Mutational analysis of a nanobody designed against a Cellulomonas MarR family regulator

The target is a MarR family winged helix-turn-helix transcriptional regulator from Cellulomonas.

Target sequence: MNTEPVPDASGTDASGELLELLYSILRGVRRESGPYAPGQLRFLRTLAGCGCAQRPGSLADALGVAPRSVTSKVDVAEAEGLVQRLPDPTDRRATLVELTSAGHALLADAAHQRHEHIAARLARLPEPEQTELLRLLRVVGAD

Starting nanobody, numbered sequentially along the chain: DVQLQASGGGSVQAGGSLRLSCVASQNDSTAAAFGWYRQVPGSQRERVALILSKLTYYAGSVEGRFTISRDNAKNSIYLQMNNLKPEDSAVYYCRAYYSREYWGQGTQVTVSS

Predicted complex (target, then binder):
């Protein structure tokens, strides 16, 4: 015997375990967000996050996807009444996209489904432990 | 402010039907969407159906058996539940999406085998 221990390939420290646990929880939450296609839901959330009507090119940049992919998502969402196209007041040749009230309602429903799922997971713990978990996560997640 | 009143629950044999109703107290605008949700004690609340202006969504467990509908003139939504199964037993809640969301009181549905 003549060397220092070699770290295992998995990296089993607390940081690695925390990442694995967080990812596992979030994957479960995404599976329980309802019947919405994940890419379509991400598109709608991105549009909502912009706070105003956006050009498709700006949405493509925000999503990191090709412009034709955004056009397809807009077409589907518009047919479903979740977004609408409107003229750009600064350039009549351009089109803006914005959420409709139904689009906002769909996002609110998806957020509710996610919250109910997390609430069920927290309910595995007694209330004092839920409070302590939140306190600890606030410390770890602070910027 | 908006209050939602859900009704129409009750007891029924498996294979039977029930129709739930939900009436919004405030009626000067059209909600963007309505939904029906259900919950058994100890489980998370499940979205059963959602209706928007051009779309309806159903949970896979109820598709083909349940139908959501709305009457904008009466600020009401309905859930027609056919071919009921014991696993459909739950408290059913209605939800409305205006500028913000509102919840109704629950109505119990009990399906016996």
């Amino acid at each position: 015997m003549n060397t220092e221990p070699v770290p295992d390939a998995s990296g089993t420290d607390a940081s690695g375990e925390l990442l694995e646990l967080l990812y596992s929880i979030l994957r479960g939450v995404r599976r329980e967000s309802g019947p919405y296609a994940p890419g379509q839901l991400r598109f709608l959330r991105t549009l909502a996050g912009c706070g105003c009507a956006q050009r498709p090119g700006s949405l493509a940049d925000a999503l990191g996807v090709a412009p034709r992919s955004v056009t397809s998502k807009v077409d589907v969402a518009e047919a479903e009444g979740l977004v609408q196209r409107l003229p750009d007041p600064t350039d009549r040749r351009a089109t803006l996209v914005e959420l409709t009230s139904a689009g906002h309602a769909l996002l609110a429903d998806a957020a509710h489904q996610r919250h109910e799922h997390i609430a069920a997971r927290l309910a595995r713990l007694p209330e004092p432990e839920q409070t302590e978990l939140l306190r600890l996560l606030r410390v770890v997640g602070a910027d | 402010d908006v209050q939602l009143q859900a009704s129409g629950g009750g007891s029924v044999q498996a294979g039977g039907s029930l129709r739930l109703s939900c009436v919004a107290s405030q009626n000067d605008s059209t909600a963007a969407a309505f939904g029906w949700y259900r919950q058994v004690p100890g489980s998370q609340r499940e979205r059963v159906a959602l209706i928007l202006s051009k779309l309806t969504y159903y949970a896979g467990s109820v598709e083909g058996r349940f139908t959501i509908s709305r009457d904008n003139a009466k600020n009401s939504i309905y859930l027609q539940m056919n071919n009921l199964k014991p696993e459909d037993s739950a408290v059913y809640y209605c939800r409305a999406y205006y500028s913000r969301e509102y919840w109704g009181q629950g109505t119990q549905v009990t399906v016996s085998s």

All structures and binding effects described here are predicted by computation rather than measured.

The A33V/S99G variant is predicted to bind better than the starting nanobody. In CDR1, A33 only grazes target A105, whereas V33 packs against A105 and D109 on the same helix. CDR3 position 99 makes no consistent contact before or after. The pose shifts, and binder R47 trades a hydrogen bond to target Y36 for one to Q113. Valine may fill the space beside the helix better, but the two mutations are not tested separately. This variant becomes the working design.

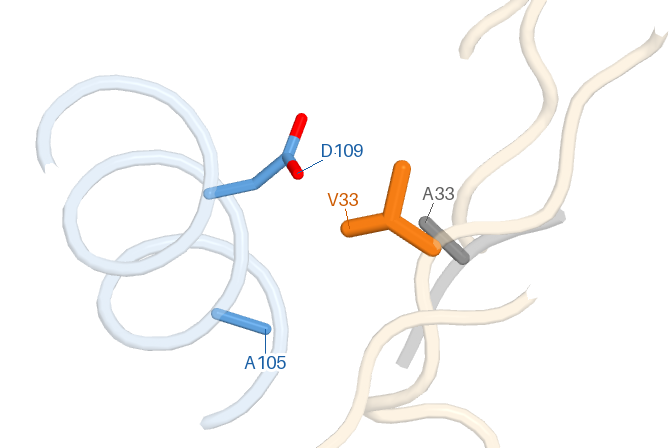
A33V near target A105 and D109, with the old binder laid onto the new pose, the old side chain gray, the new one orange and target residues blue. In every panel, a dashed line is a polar contact in that particular model; the text follows the consensus of the predictions, so the two can differ.

Predicted binding to the target improves after A31S. In CDR1, A31 lies at the edge of contact with target S101 and A105, while S31 rests against S101. A small polar side chain plausibly suits this polar neighbor, although no hydrogen bond is evident. An unfavorable approach between binder E101 and target E116, both acidic, also disappears. The mutation is retained.

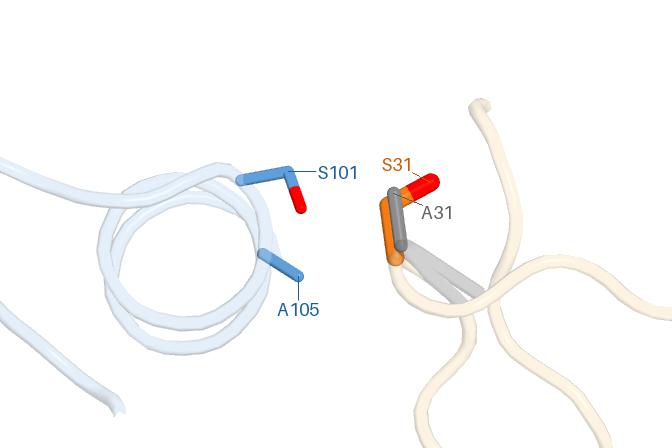
A31S with target S101 and A105.

The Y57F/E101Y variant loses predicted affinity. At CDR2 position 57, phenylalanine preserves packing on target P35 and Y36 but lacks the hydroxyl that bonds to Q40. In CDR3, Y101 maintains contact with target H112 and adds a hydrogen bond to D109, while binder Y97 loses its packing on both residues. The two tyrosines may compete for one surface, though neither mutation can be blamed individually. Both are discarded.

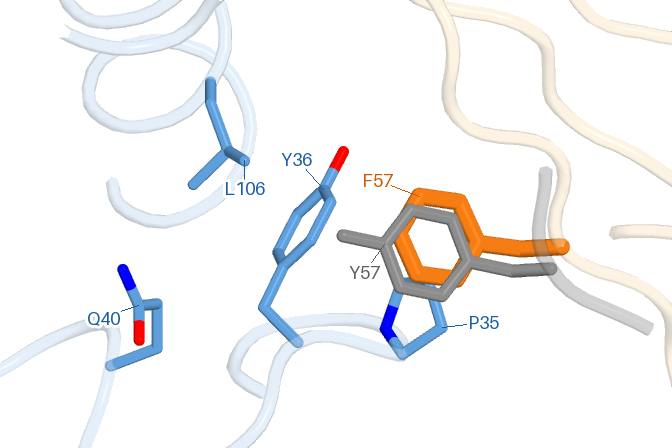
Y57F with target P35, Y36, Q40 and L106.

In the calculations, L52V strengthens binding. In CDR2, L52 touches target A102 and L106, whereas V52 in this model touches only A102. Its neighbors make new contacts, with binder S53 meeting target G81 and binder K54 forming a backbone-to-backbone hydrogen bond with target E80. The shorter hydrophobic side chain probably lets CDR2 settle against this part of the target. V52 joins the working design.

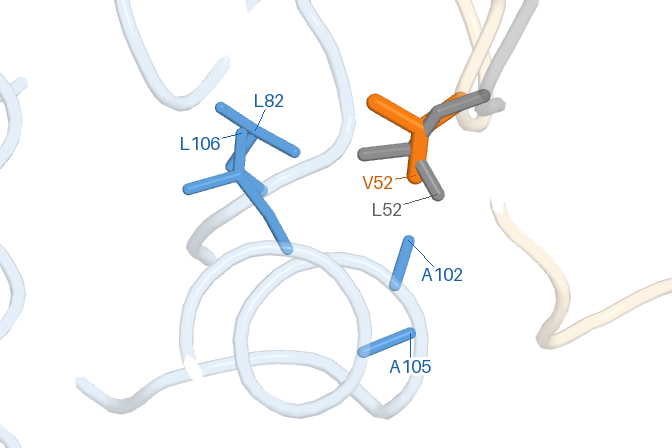
L52V with target L82, A102, A105 and L106.

If V33F is applied, binding is expected to fall sharply. F33 contacts the same target residues as valine, A105 and D109, but binder R47 loses its contact with target G34 and its hydrogen bond to Q113, and binder L50 leaves target P35. New polar contacts form with D109, so the contacts alone do not explain so large a loss. The ring may be too bulky to sit against the helix without displacing the binder. V33 is kept.

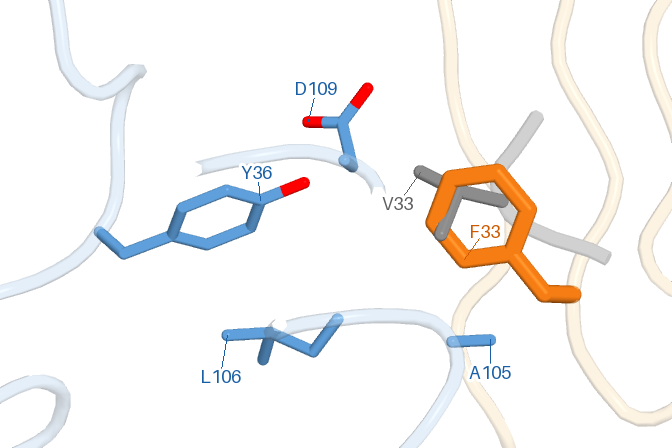
V33F with target Y36, A105, L106 and D109.

The S53D variant looks about even with the working design in predicted binding. In CDR2, S53 hydrogen-bonds to the backbone of target E80 and packs on G81. Aspartate gives up that bond but touches both G81 and A102, and binder L55 gains a backbone hydrogen bond to E80. These changes may offset one another, and S53 stays.

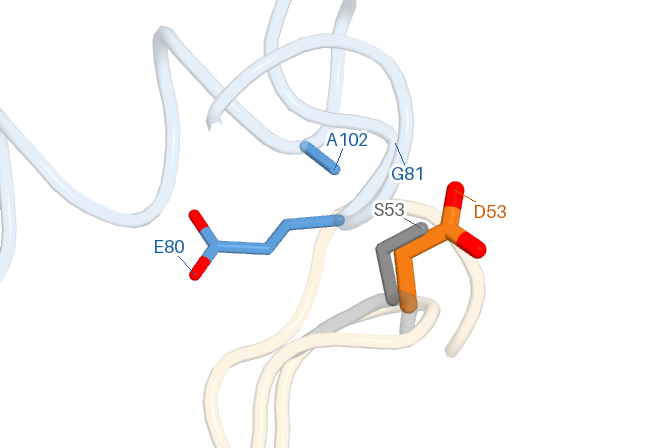
S53D with target E80, G81 and A102.

In terms of modelled binding, L50F/Y97M is essentially unchanged. At CDR2 position 50, phenylalanine still meets target P35 but exchanges Y36 for L106. In CDR3, methionine preserves the contacts of Y97 with target D109 and H112 and loses A108, while binder R47 gains a salt bridge to D109. Both sites seem to accept another large, mostly nonpolar side chain, at least in combination. Neither mutation is adopted.

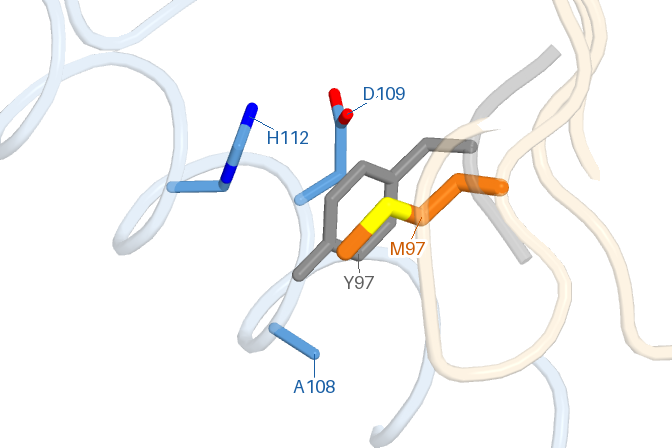
Y97M with target A108, D109 and H112.

Computed binding to the target is greatly reduced after S53N. The serine contacts with target E80 and G81 cannot be compared with new ones, because the variant has no reliable docked structure. Size alone is an unlikely cause, since the similarly sized aspartate is tolerated. The mutation is rejected.

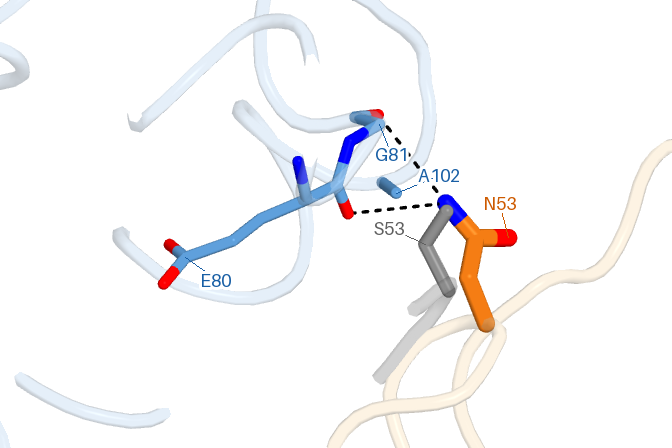
S53N with target E80, G81 and A102.

The S53T variant loses much of its predicted affinity. Threonine retains a hydroxyl that could in principle bond to the target E80 backbone, yet no dependable binding mode emerges. Branching close to the main chain might disturb CDR2 beside target G81, although this would not account for asparagine. Serine remains in place.

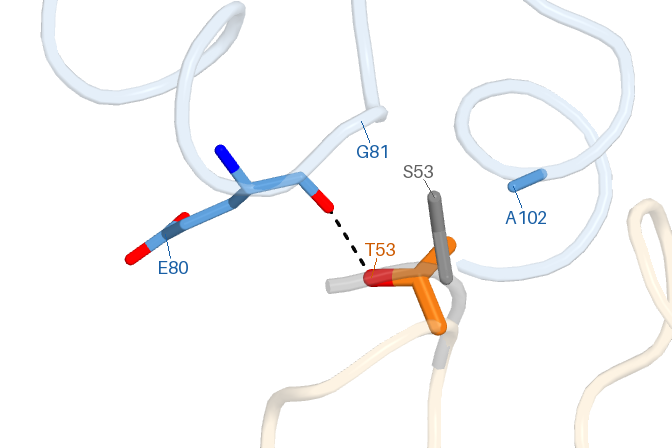
S53T with target E80, G81 and A102.

The calculations indicate that V52F weakens binding severely. Valine sits against target A102, whereas the phenylalanine variant cannot be placed with confidence. Together with the gain on shortening leucine to valine, this suggests that there is little room between CDR2 and the helix. The working design keeps V52.

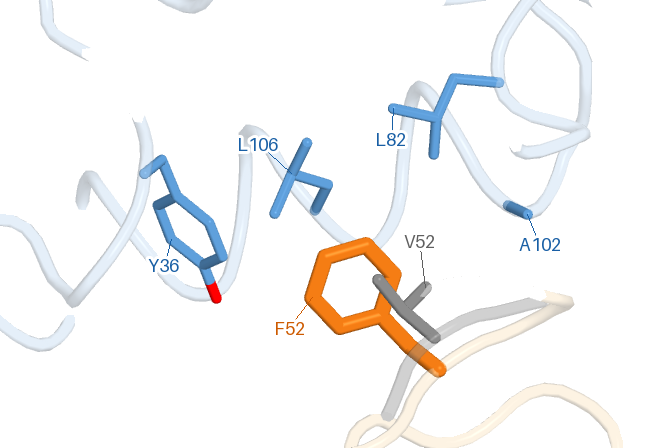
V52F with target Y36, L82, A102 and L106.

With E101D applied, binding is expected to stay about level. Binder E101 in CDR3 packs on target H112, and aspartate keeps this contact while adding a hydrogen bond to the histidine. Elsewhere, binder L55 loses contact with target Y36. Either acid appears to suit H112, and the extra bond brings no net benefit, so E101 is retained.

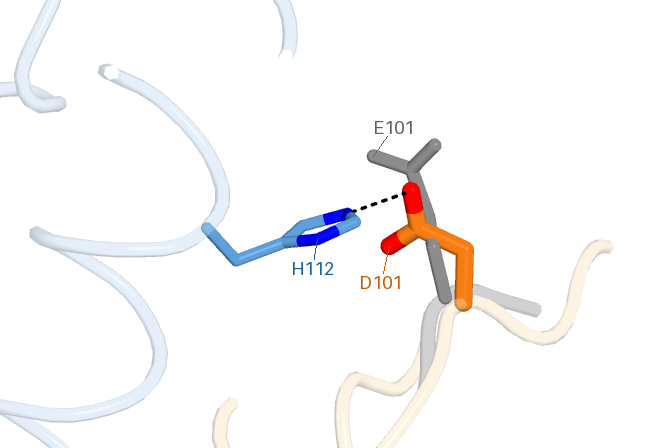
E101D with target H112.

The S31T variant appears comparable to the working design in computed binding. In the current model, binder S31 only brushes target S101 and A105, while threonine packs on S101 with no other contacts changing. This peripheral site seems to accommodate either small hydroxyl-bearing residue. The mutation is not carried forward.

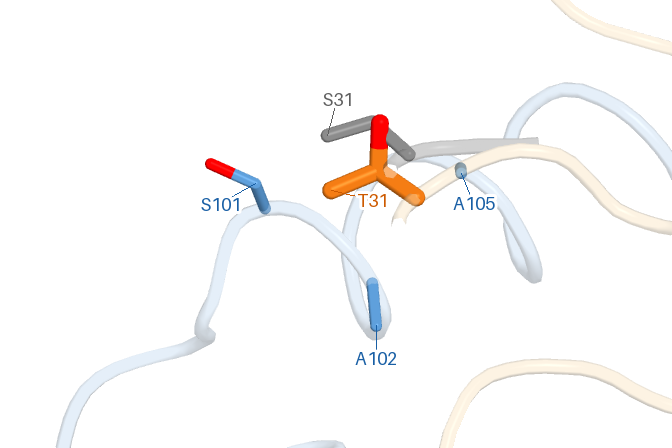
S31T with target S101, A102 and A105.

As for predicted binding, the Y57L variant is improved. By this stage binder Y57 touches only target P35, with no hydrogen bond to Q40, whereas leucine packs on both P35 and Y36. Binder R47 and L50 lose their contacts with target G34 and P35, respectively. A compact aliphatic side chain may fit the proline and tyrosine rings of this loop better than an aromatic one. L57 enters the working design.

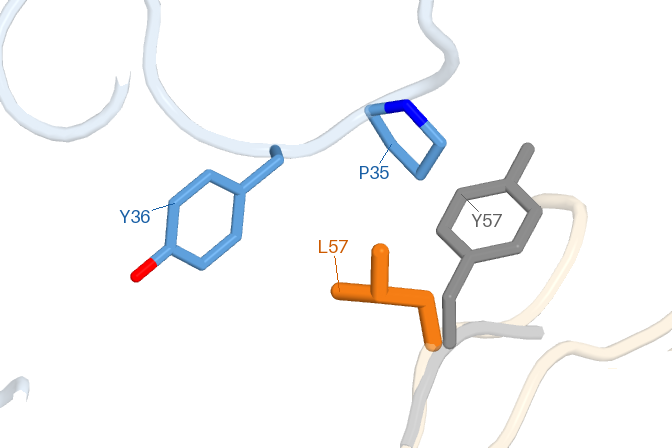
Y57L with target P35 and Y36.

Modelled binding to the target drops steeply after L55E/Y97E. In CDR2, L55 packs on target Y36, E80 and L106, and in CDR3, Y97 covers target A108, D109 and H112. The double mutant yields no credible complex. Each glutamate replaces a largely nonpolar contact with a negative charge near an acidic target residue, E80 or D109, so repulsion and lost packing are both plausible. Their separate effects are unknown, and both are discarded.

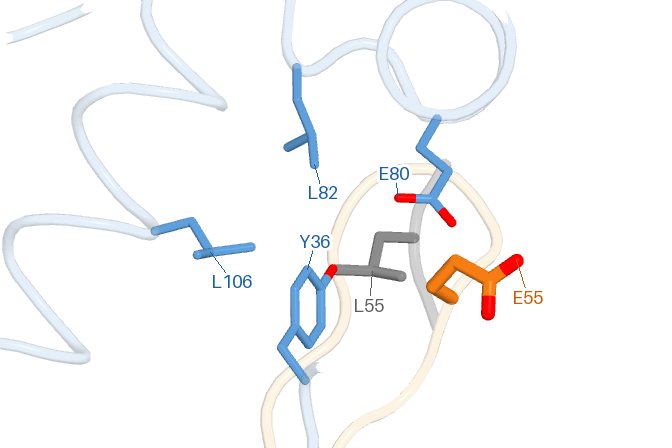
L55E with target Y36, E80, L82 and L106.

The S53A variant roughly keeps its predicted affinity. Alanine still touches target G81 but cannot make the side-chain hydrogen bond to the E80 backbone. As with aspartate, losing this bond costs little, so it appears dispensable. The working design is unchanged.

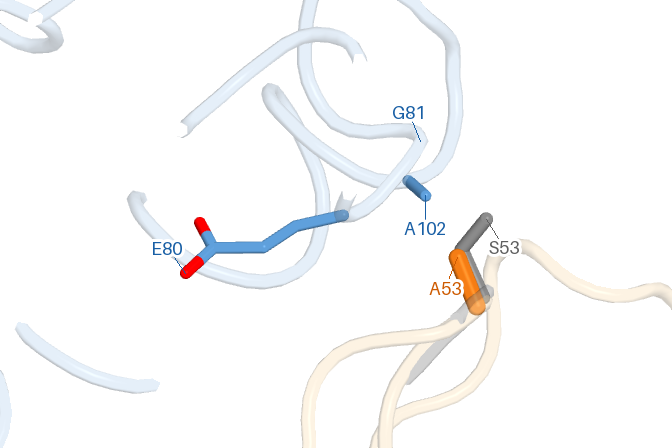
S53A with target E80, G81 and A102.

In the calculations, V52T weakens binding markedly. In the working design, V52 now packs on both target A102 and L106, while the threonine variant has no convincing bound arrangement. Threonine is nearly the same shape as valine, which suggests that the cost comes from placing a hydroxyl against this nonpolar patch. V52 is retained.

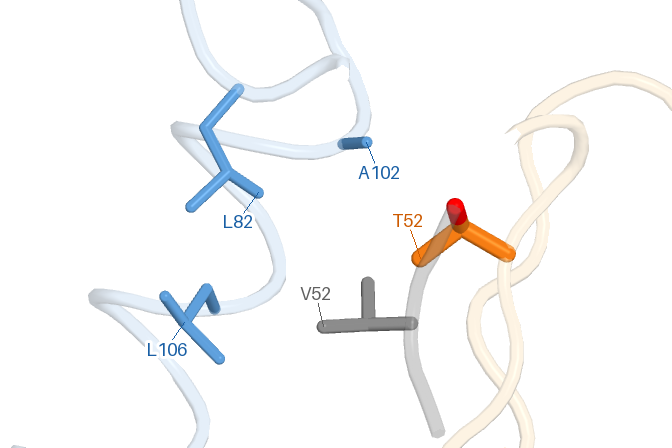
V52T with target L82, A102 and L106.

The best design carries A31S/A33V/L52V/Y57L/S99G. It is predicted to bind far better than the starting nanobody, with moderate confidence in the modelled interface.

Final sequence: DVQLQASGGGSVQAGGSLRLSCVASQNDSTSAVFGWYRQVPGSQRERVALIVSKLTLYAGSVEGRFTISRDNAKNSIYLQMNNLKPEDSAVYYCRAYYGREYWGQGTQVTVSS

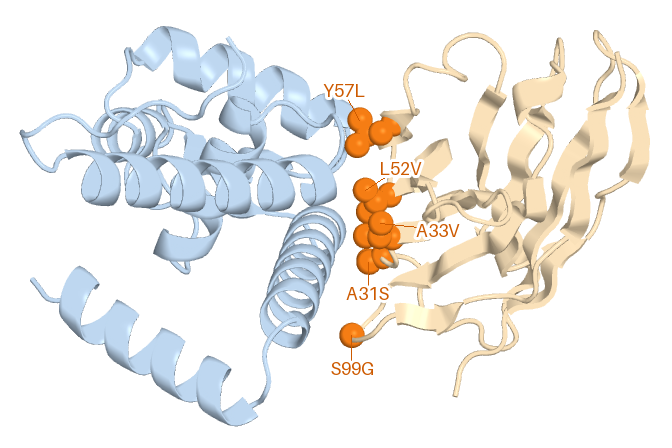
The final complex, with the target pale blue, the binder pale orange and the side chains that differ from the start shown as orange spheres.

The predictions favor a binder that covers the target helix from A102 to Q113 and the loops at P35/Y36 and G81, mainly with modestly sized hydrophobic side chains. Binder position 52 is best served by valine against target A102 and L106, position 33 by valine against A105 and D109, and position 57 by leucine against P35 and Y36. Binder L55 bridges target Y36, E80 and L106, and both K54 and L55 bond through their backbones to E80. In CDR3, Y97 lies across target A108, D109 and H112, R95 forms a salt bridge with D109, and either acid at position 101 suits H112. Binder position 31 favors serine or threonine, and position 53 accepts serine, alanine or aspartate.

The models disfavor phenylalanine at binder position 33 or 52, threonine at 52, asparagine or threonine at 53, paired glutamates at 55 and 97, and the Y57F/E101Y combination. Overall, close nonpolar fit appears to matter more to predicted binding than added bulk or an extra side-chain hydrogen bond.